Scientist: The target is a peptidase M41 domain-containing protein from Bradyrhizobium, possibly just one domain of it.

Target sequence: MQTEQSKSERDQRGAAFHEAGHAVLAWALGLAVGRVEIAIDGDDAKGAADISEDASLGLLDQLAICAAGLEAQNIFDAPTHEGAGWGDYGKMVELLEDLEDAEQTKMVHQGHARAFELVSAHRVKVERLAMALMEKKHLGAVEVAALLAD

The starting minibinder, 87 residues long: SAEEDEKERKELVEKLKKLSDEEVVEEFKKVFRKMFIGPGEFGITDPELNDESVKLQSALFKVMPKEKIKKLGERAEKEVKEELRKQ

Structure prediction before any mutation:
């Protein structure tokens, strides 16, 4: 039987890698990254990352940022019990709404492939940011920038 | 074929237009159970299950506002998580 602390640590780890994936990919693709947080409002599985929008960013890269949370969880074996990622798929569908339905599915798969490549290429930064999140729960923009600059 | 795919997707949209909020939550739950079934491994997805989520949400975007889709999906997610916690 899992203890309440053990379950909390697992959920926070999943959230940390999820948000780290989003933040690192956004940073790698030239977007500004602000505050990153987990354990929001006492919900161990809830996280957020302040990521700027840039209309000049190509569609595939925007999709990759959406998929980055799930791909980071997969690469680092950091699942949660929250079923993370369905909301990210909603954002992908919104980005793809003008495409034909069959093309939408294809583009989602390509977004995941791109996210896998980028998370893998930045594995050290994703892990570093996730570890800092698990320790501090809240990282301001200056802290995030310092962790990613190295 | 492209014609067959378009027909199937239009049929899904027409089906969803007829559903109550409760029934839409159940459609989400059907997808989420497939995505979440496994020994505590959430966040790892099968490409075929990703397709089902995308298809459902794409059709829902043609039926209701995105804020409502999010609300009903969040409710379904919560209910499936409760179901899994009892296992």
């Amino acid at each position: 039987m899992q203890t309440e602390q053990s379950k909390s640590e697992r959920d926070q780890r999943g959230a940390a890698f999820h948000e780290a994936g989003h933040a690192v990919l956004a940073w790698a693709l030239g977007l500004a990254v602000g505050r990153v947080e987990i354990a929001i409002d006492g919900d161990d599985a809830k996280g957020a990352a302040d990521i700027s929008e840039d209309a000049s960013l190509g569609l595939l890269d925007q999709l990759a940022i959406c998929a980055a949370g799930l791909e980071a969880q997969n690469i680092f074996d950091a699942p949660t019990h929250e079923g993370a990622g369905w909301g990210d798929y909603g954002k992908m569908v919104e980005l793809l709404e003008d495409l034909e339905d069959a093309e939408q599915t294809k583009m989602v798969h390509q977004g995941h492939a791109r996210a896998f490549e980028l998370v893998s290429a930045h594995r050290v930064k994703v892990e570093r940011l996730a570890m800092a999140l698990m320790e501090k729960k809240h990282l301001g923009a200056v802290e995030v920038a310092a962790l990613l600059a190295d | 074929s492209a014609e067959e795919d378009e027909k199937e997707r239009k049929e899904l949209v027409e089906k969803l237009k007829k559903l109550s909020d409760e029934e839409v939550v159940e459609e989400f739950k059907k997808v989420f159970r497939k995505m979440f079934i496994g020994p505590g491994e959430f966040g790892i997805t099968d490409p075929e299950l990703n397709d089902e989520s995308v298809k459902l949400q794409s059709a829902l975007f043609k039926v209701m506002p995105k804020e409502k889709i999010k609300k009903l999906g969040e409710r379904a997610e919560k209910e499936v998580k409760e179901e899994l916690r009892k296992q």

Where does it sit?

Colleague: On a mostly helical surface that includes the target's Trp86, Tyr89 and Glu94, beside a loop running from Pro79 to Gly83. Every structure and binding verdict here comes from computation, with no measurement behind it.

Scientist: What does T45L do? The binder's Thr45, in a loop, only grazes the target's Leu70.

Colleague: It is predicted to be harmless, with no real gain, so it isn't kept. Leucine does settle against Leu70, but that contact apparently adds little.

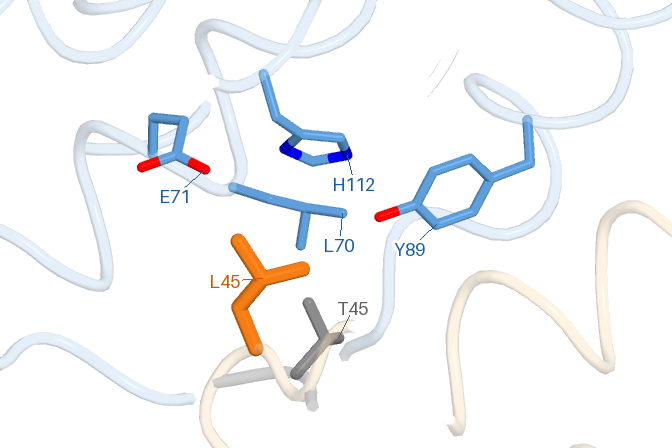
T45L near the target's Leu70, Glu71, Tyr89 and His112, with the old side chain gray, the new one orange and target residues blue. Dashes in these pictures mark polar contacts in a single prediction; the description keeps to bonds found in a majority of the models.

Scientist: And K66E? Lys66, on the binder's fourth helix, forms a salt bridge with the target's Glu94.

Colleague: Predicted affinity is far lower, and lysine stays. The variant cannot be placed reliably on the target, probably because an attractive charge pair becomes two repelling carboxylates.

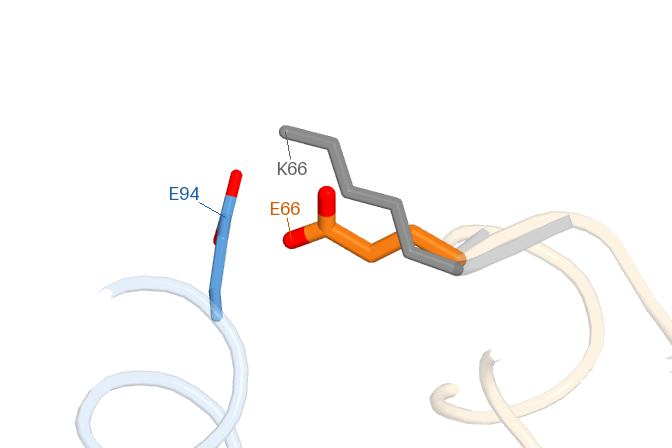
K66E laid onto the earlier design's pose, beside the target's Glu94.

Scientist: On the binder's third helix, Asn50 lies against the target's Tyr89 and hydrogen-bonds to it. What about N50G?

Colleague: It is expected to be a much stronger binder, and becomes the working design. Glycine hardly reaches Tyr89, but the binder's Met35, Asp51 and Val54 gain packing against the target's Ala84, His109 and Val93, respectively. Removing the side chain may let the surfaces fit more closely, outweighing the lost hydrogen bonds to Tyr89 and to the target's Gly90 backbone.

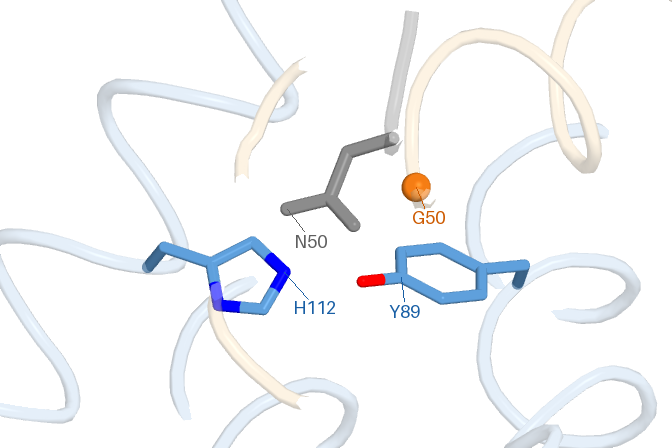
N50G with the target's Tyr89 and His112.

Scientist: Ser53, a turn along that helix, also rests on the target's Tyr89. How does S53V fare?

Colleague: It is predicted to diminish binding and is dropped. Valine touches the target's Trp86 as well as Tyr89, but the binder's Glu74 loses its contact with Trp86, and Glu77 its hydrogen bond. The branched side chain may disturb the arrangement around that ring, and valine is a modest helix former.

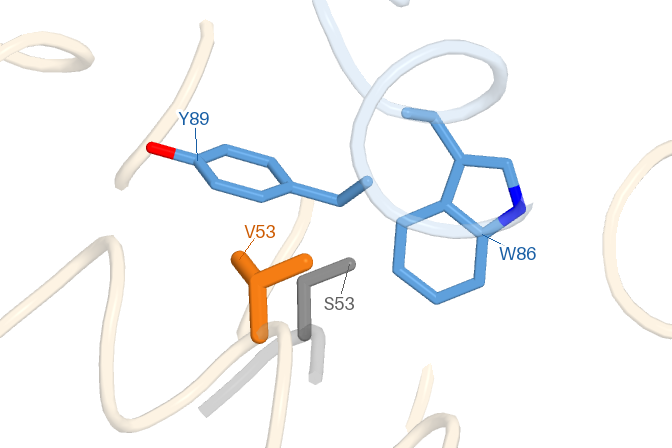
S53V with the target's Trp86 and Tyr89.

Scientist: Phe32, on the binder's second helix, leans on the target's Trp86. What happens with F32E?

Colleague: Predicted affinity is lower, so phenylalanine stays. Glutamate scarcely meets Trp86, and a charged group is probably a poor substitute for a nonpolar ring against the indole.

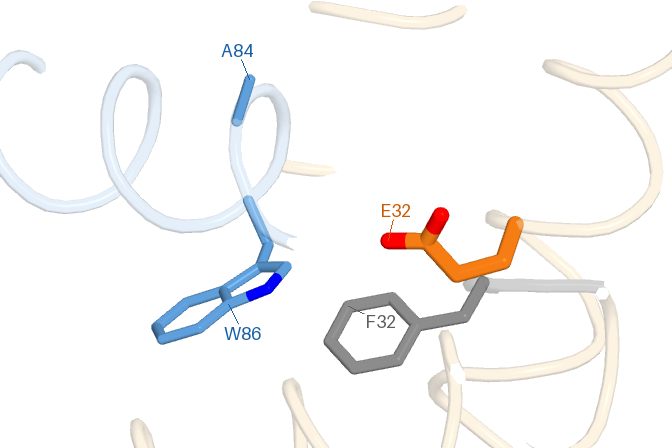
F32E with the target's Ala84 and Trp86.

Scientist: And P47T? Pro47, near the start of the binder's third helix, contacts the target's His109.

Colleague: That design is expected to be a weaker binder and is set aside. Threonine still touches His109, but the binder shifts and its Asp51 loses a hydrogen bond to that histidine. Proline's rigidity may help position the helix.

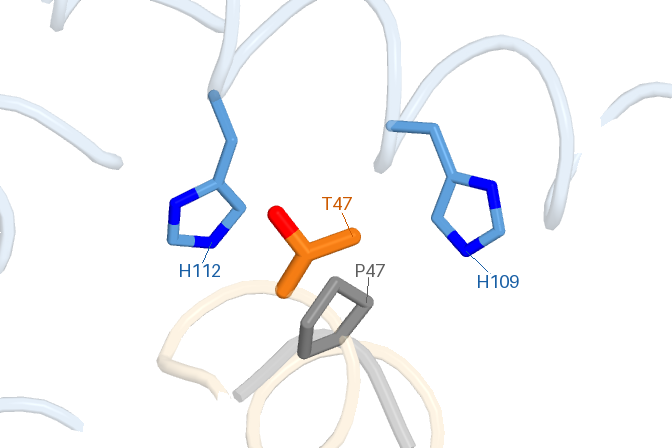
P47T with the target's His109 and His112.

Scientist: Back to the binder's Phe32, against the target's Trp86. What does F32R do?

Colleague: It is predicted to be very harmful, and isn't kept. Arginine forms a salt bridge with the target's Glu82 and a hydrogen bond to its Gly83 backbone. However, Trp86 loses its contacts with binder positions 32 and 74 and its hydrogen bond to Glu77. The new polar links apparently cannot repay that.

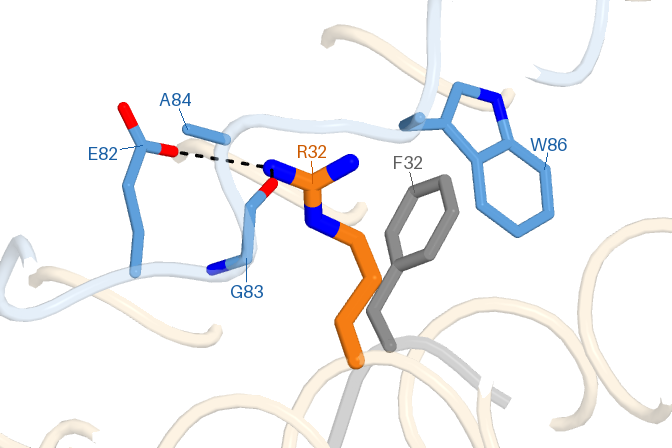
F32R with the target's Glu82, Gly83, Ala84 and Trp86.

Scientist: And F32Y, which adds a hydroxyl to the ring touching Trp86?

Colleague: Predicted affinity is far lower than the working design's, so Phe32 remains. Tyrosine only skims the target's Gly83 and Trp86, and the binder's Glu74 and Glu77 lose hold of Trp86. Together, the three replacements suggest that this spot accommodates polar groups poorly, even on an aromatic ring.

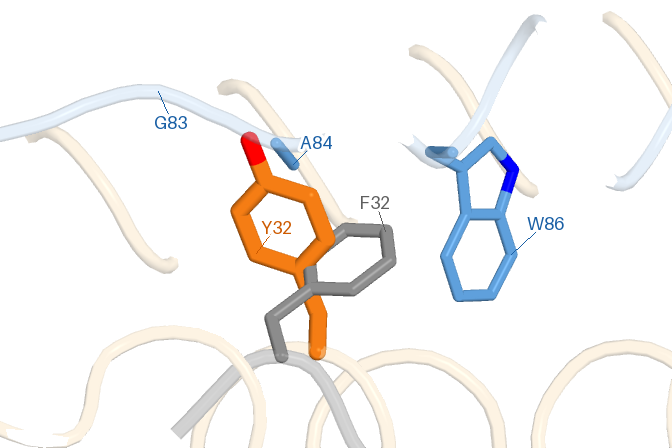
F32Y with the target's Gly83, Ala84 and Trp86.

Scientist: What about the same swap in a binder loop, F42Y? Phe42 rests on the target's Pro79.

Colleague: Predicted affinity is about the same, and the edit isn't adopted. Tyrosine brushes the target's Thr80 and Glu82 instead, which suggests that the Pro79 contact contributes little.

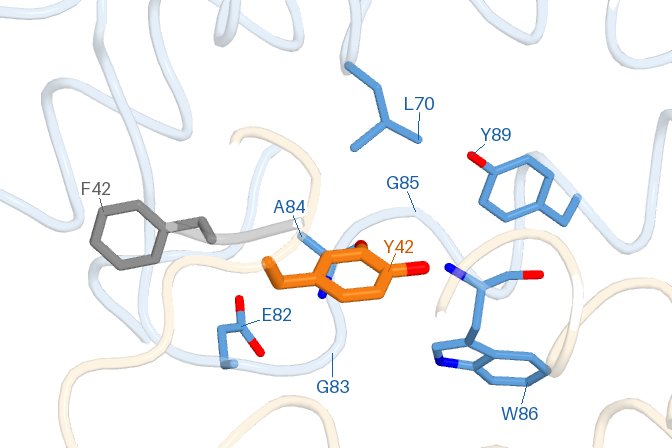
F42Y with nearby target residues, including Glu82, Gly83, Ala84 and Trp86.

Scientist: Phe28, on the binder's second helix, makes only glancing contact with the target's Trp86. How does F28I do?

Colleague: It is predicted to boost binding, and joins N50G in the working design. Isoleucine sits against Trp86, as the binder's Leu56 now does, and the binder's Arg9 gains a salt bridge with the target's Asp101. A smaller nonpolar side chain seems to fit better beside the indole.

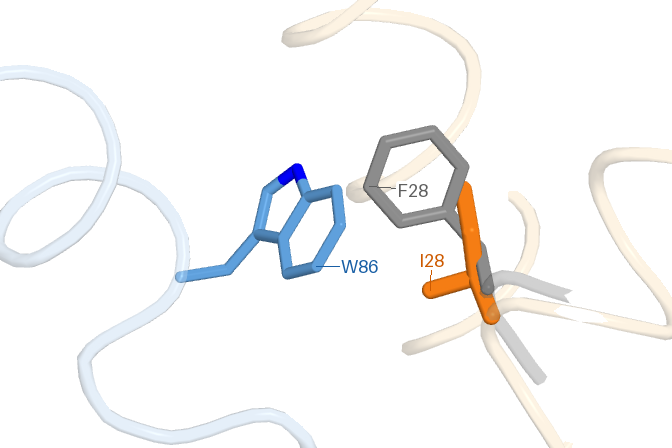
F28I with the target's Trp86.

Scientist: Gln57, on the binder's third helix, touches the target's Trp86 and hydrogen-bonds to its backbone. What of Q57I?

Colleague: It is expected to be a much weaker binder, so glutamine stays. Isoleucine contacts the target's Trp86, Tyr89, Gly90 and Val93, but its side chain cannot hydrogen-bond, and the binder's Ile69 loses its packing and backbone hydrogen bond with Trp86. Covering a backbone polar group without offering it a partner probably costs more than the added packing returns.

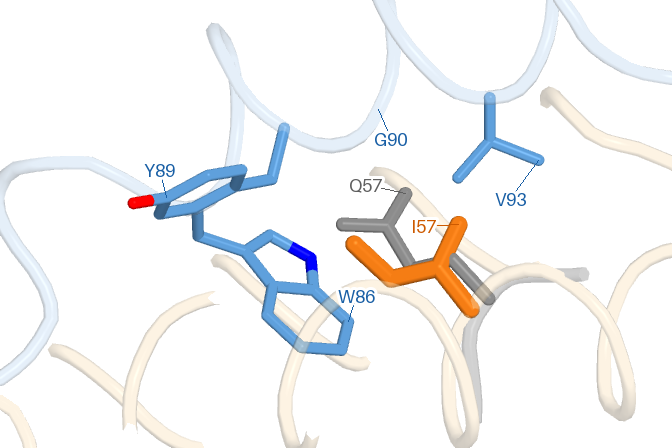
Q57I with the target's Trp86, Tyr89, Gly90 and Val93.

Scientist: And F36R? Phe36, on the binder's second helix, lies against the target's His81 and Glu82.

Colleague: It is predicted to be harmless but no improvement, and isn't carried forward. Arginine keeps touching Glu82 and forms a salt bridge with it, perhaps offsetting the lost His81 contact.

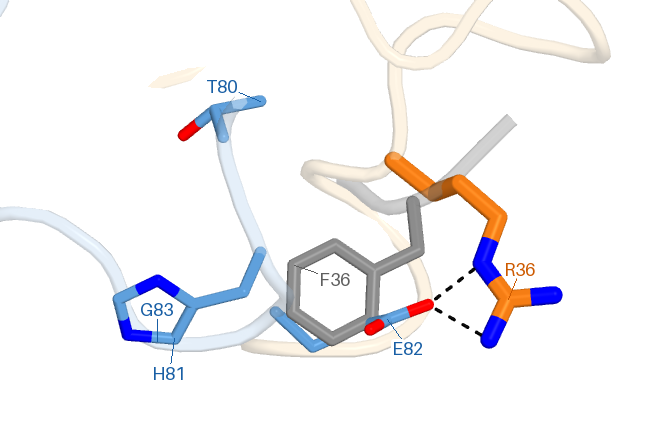
F36R with the target's Thr80, His81, Glu82 and Gly83.

Scientist: Asp46, at the start of the binder's third helix, has no consistent contact with the target. What does D46L do?

Colleague: Predicted affinity is higher, and the working design becomes F28I/D46L/N50G. Leucine nestles among the target's Leu70, Glu71, Asn74 and His112. The binder shifts, bringing its Val31 onto the target's Trp86, though other contacts go, including its Arg9 salt bridge. Burying more surface with leucine is the likely benefit.

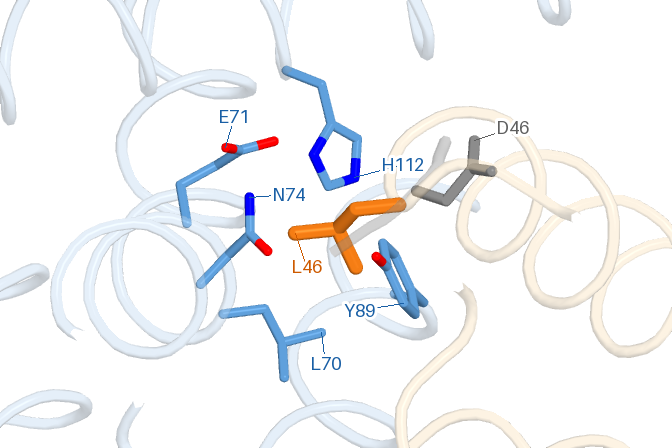
D46L with the target's Leu70, Glu71, Asn74, Tyr89 and His112.

Scientist: The binder's Ile28 sits against the target's Trp86. What about I28D?

Colleague: It is predicted to diminish binding sharply, so isoleucine stays. No dependable bound arrangement emerges. Aspartate presumably puts a charge where nonpolar packing is needed, so being smaller than phenylalanine isn't enough.

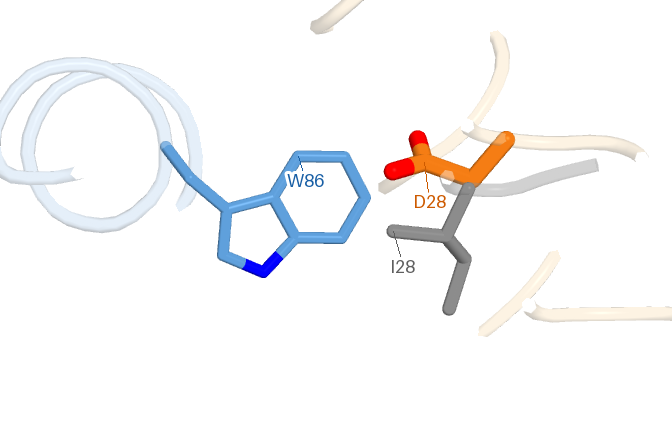
I28D laid onto the earlier design's pose, beside the target's Trp86.

Scientist: Leu56, on the binder's third helix, also touches Trp86. How does L56F fare?

Colleague: It is predicted to be harmful and is dropped. Phenylalanine still meets Trp86, but the binder's Met35 loses the target's Gly85 and Tyr89, and Phe36 loses Gly83, though both gain backbone hydrogen bonds to the target's Thr80. The bulkier ring may nudge the second helix out of place.

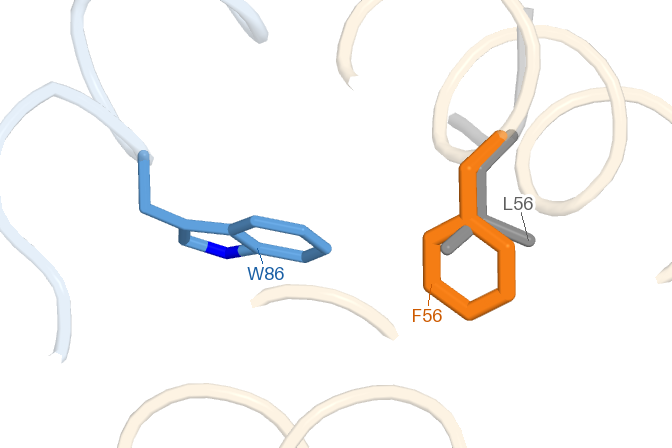
L56F with the target's Trp86.

Scientist: And F36M? The binder's Phe36 now spans the target's His81, Glu82 and Gly83.

Colleague: Predicted affinity is essentially unchanged, and phenylalanine stays. Methionine keeps the His81 and Glu82 contacts. As with arginine, a long side chain of another kind seems to serve equally well.

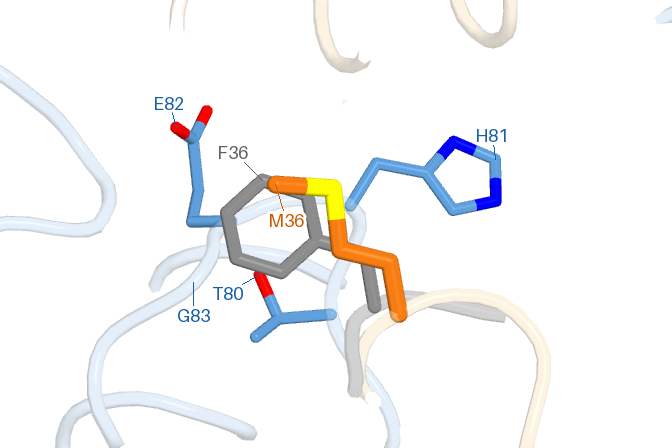
F36M with the target's Thr80, His81, Glu82 and Gly83.

Scientist: Which design ranks highest overall?

Colleague: F28I/D46L/N50G, which is expected to be a much stronger binder than the starting design.

Its sequence: SAEEDEKERKELVEKLKKLSDEEVVEEIKKVFRKMFIGPGEFGITLPELGDESVKLQSALFKVMPKEKIKKLGERAEKEVKEELRKQ

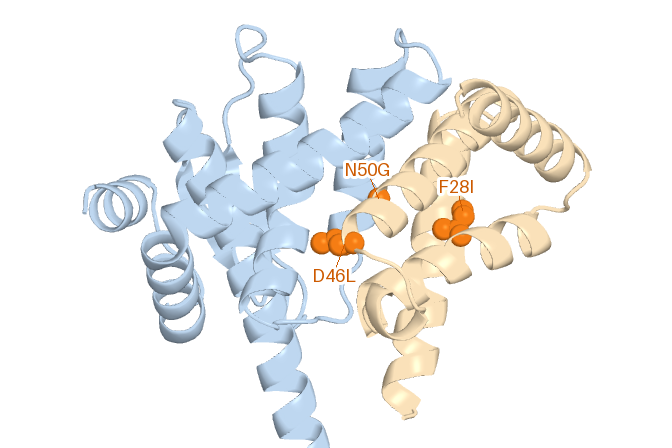
The whole final complex, with the target pale blue, the binder pale orange and the F28I/D46L/N50G edits as orange spheres.

Scientist: So what does this target want from a binder?

Colleague: The predictions favor a well-fitted nonpolar surround for the target's Trp86, built from the binder's Ile28, Val31, Phe32, Met35 and Leu56. They also favor glycine at binder position 50 beside the target's Tyr89, leucine at 46 against the patch around Leu70, and proline at 47. Two polar links appear important: binder Gln57 to the target's backbone, and binder Lys66 to Glu94. Binder positions 36, 42 and 45 tolerate the replacements tried.

The predictions argue against aspartate at 28, polar or charged groups at 32, valine at 53, a bulkier ring at 56 and a negative charge at 66. They also discourage gaining contacts at the expense of the packing and hydrogen bonds around Trp86.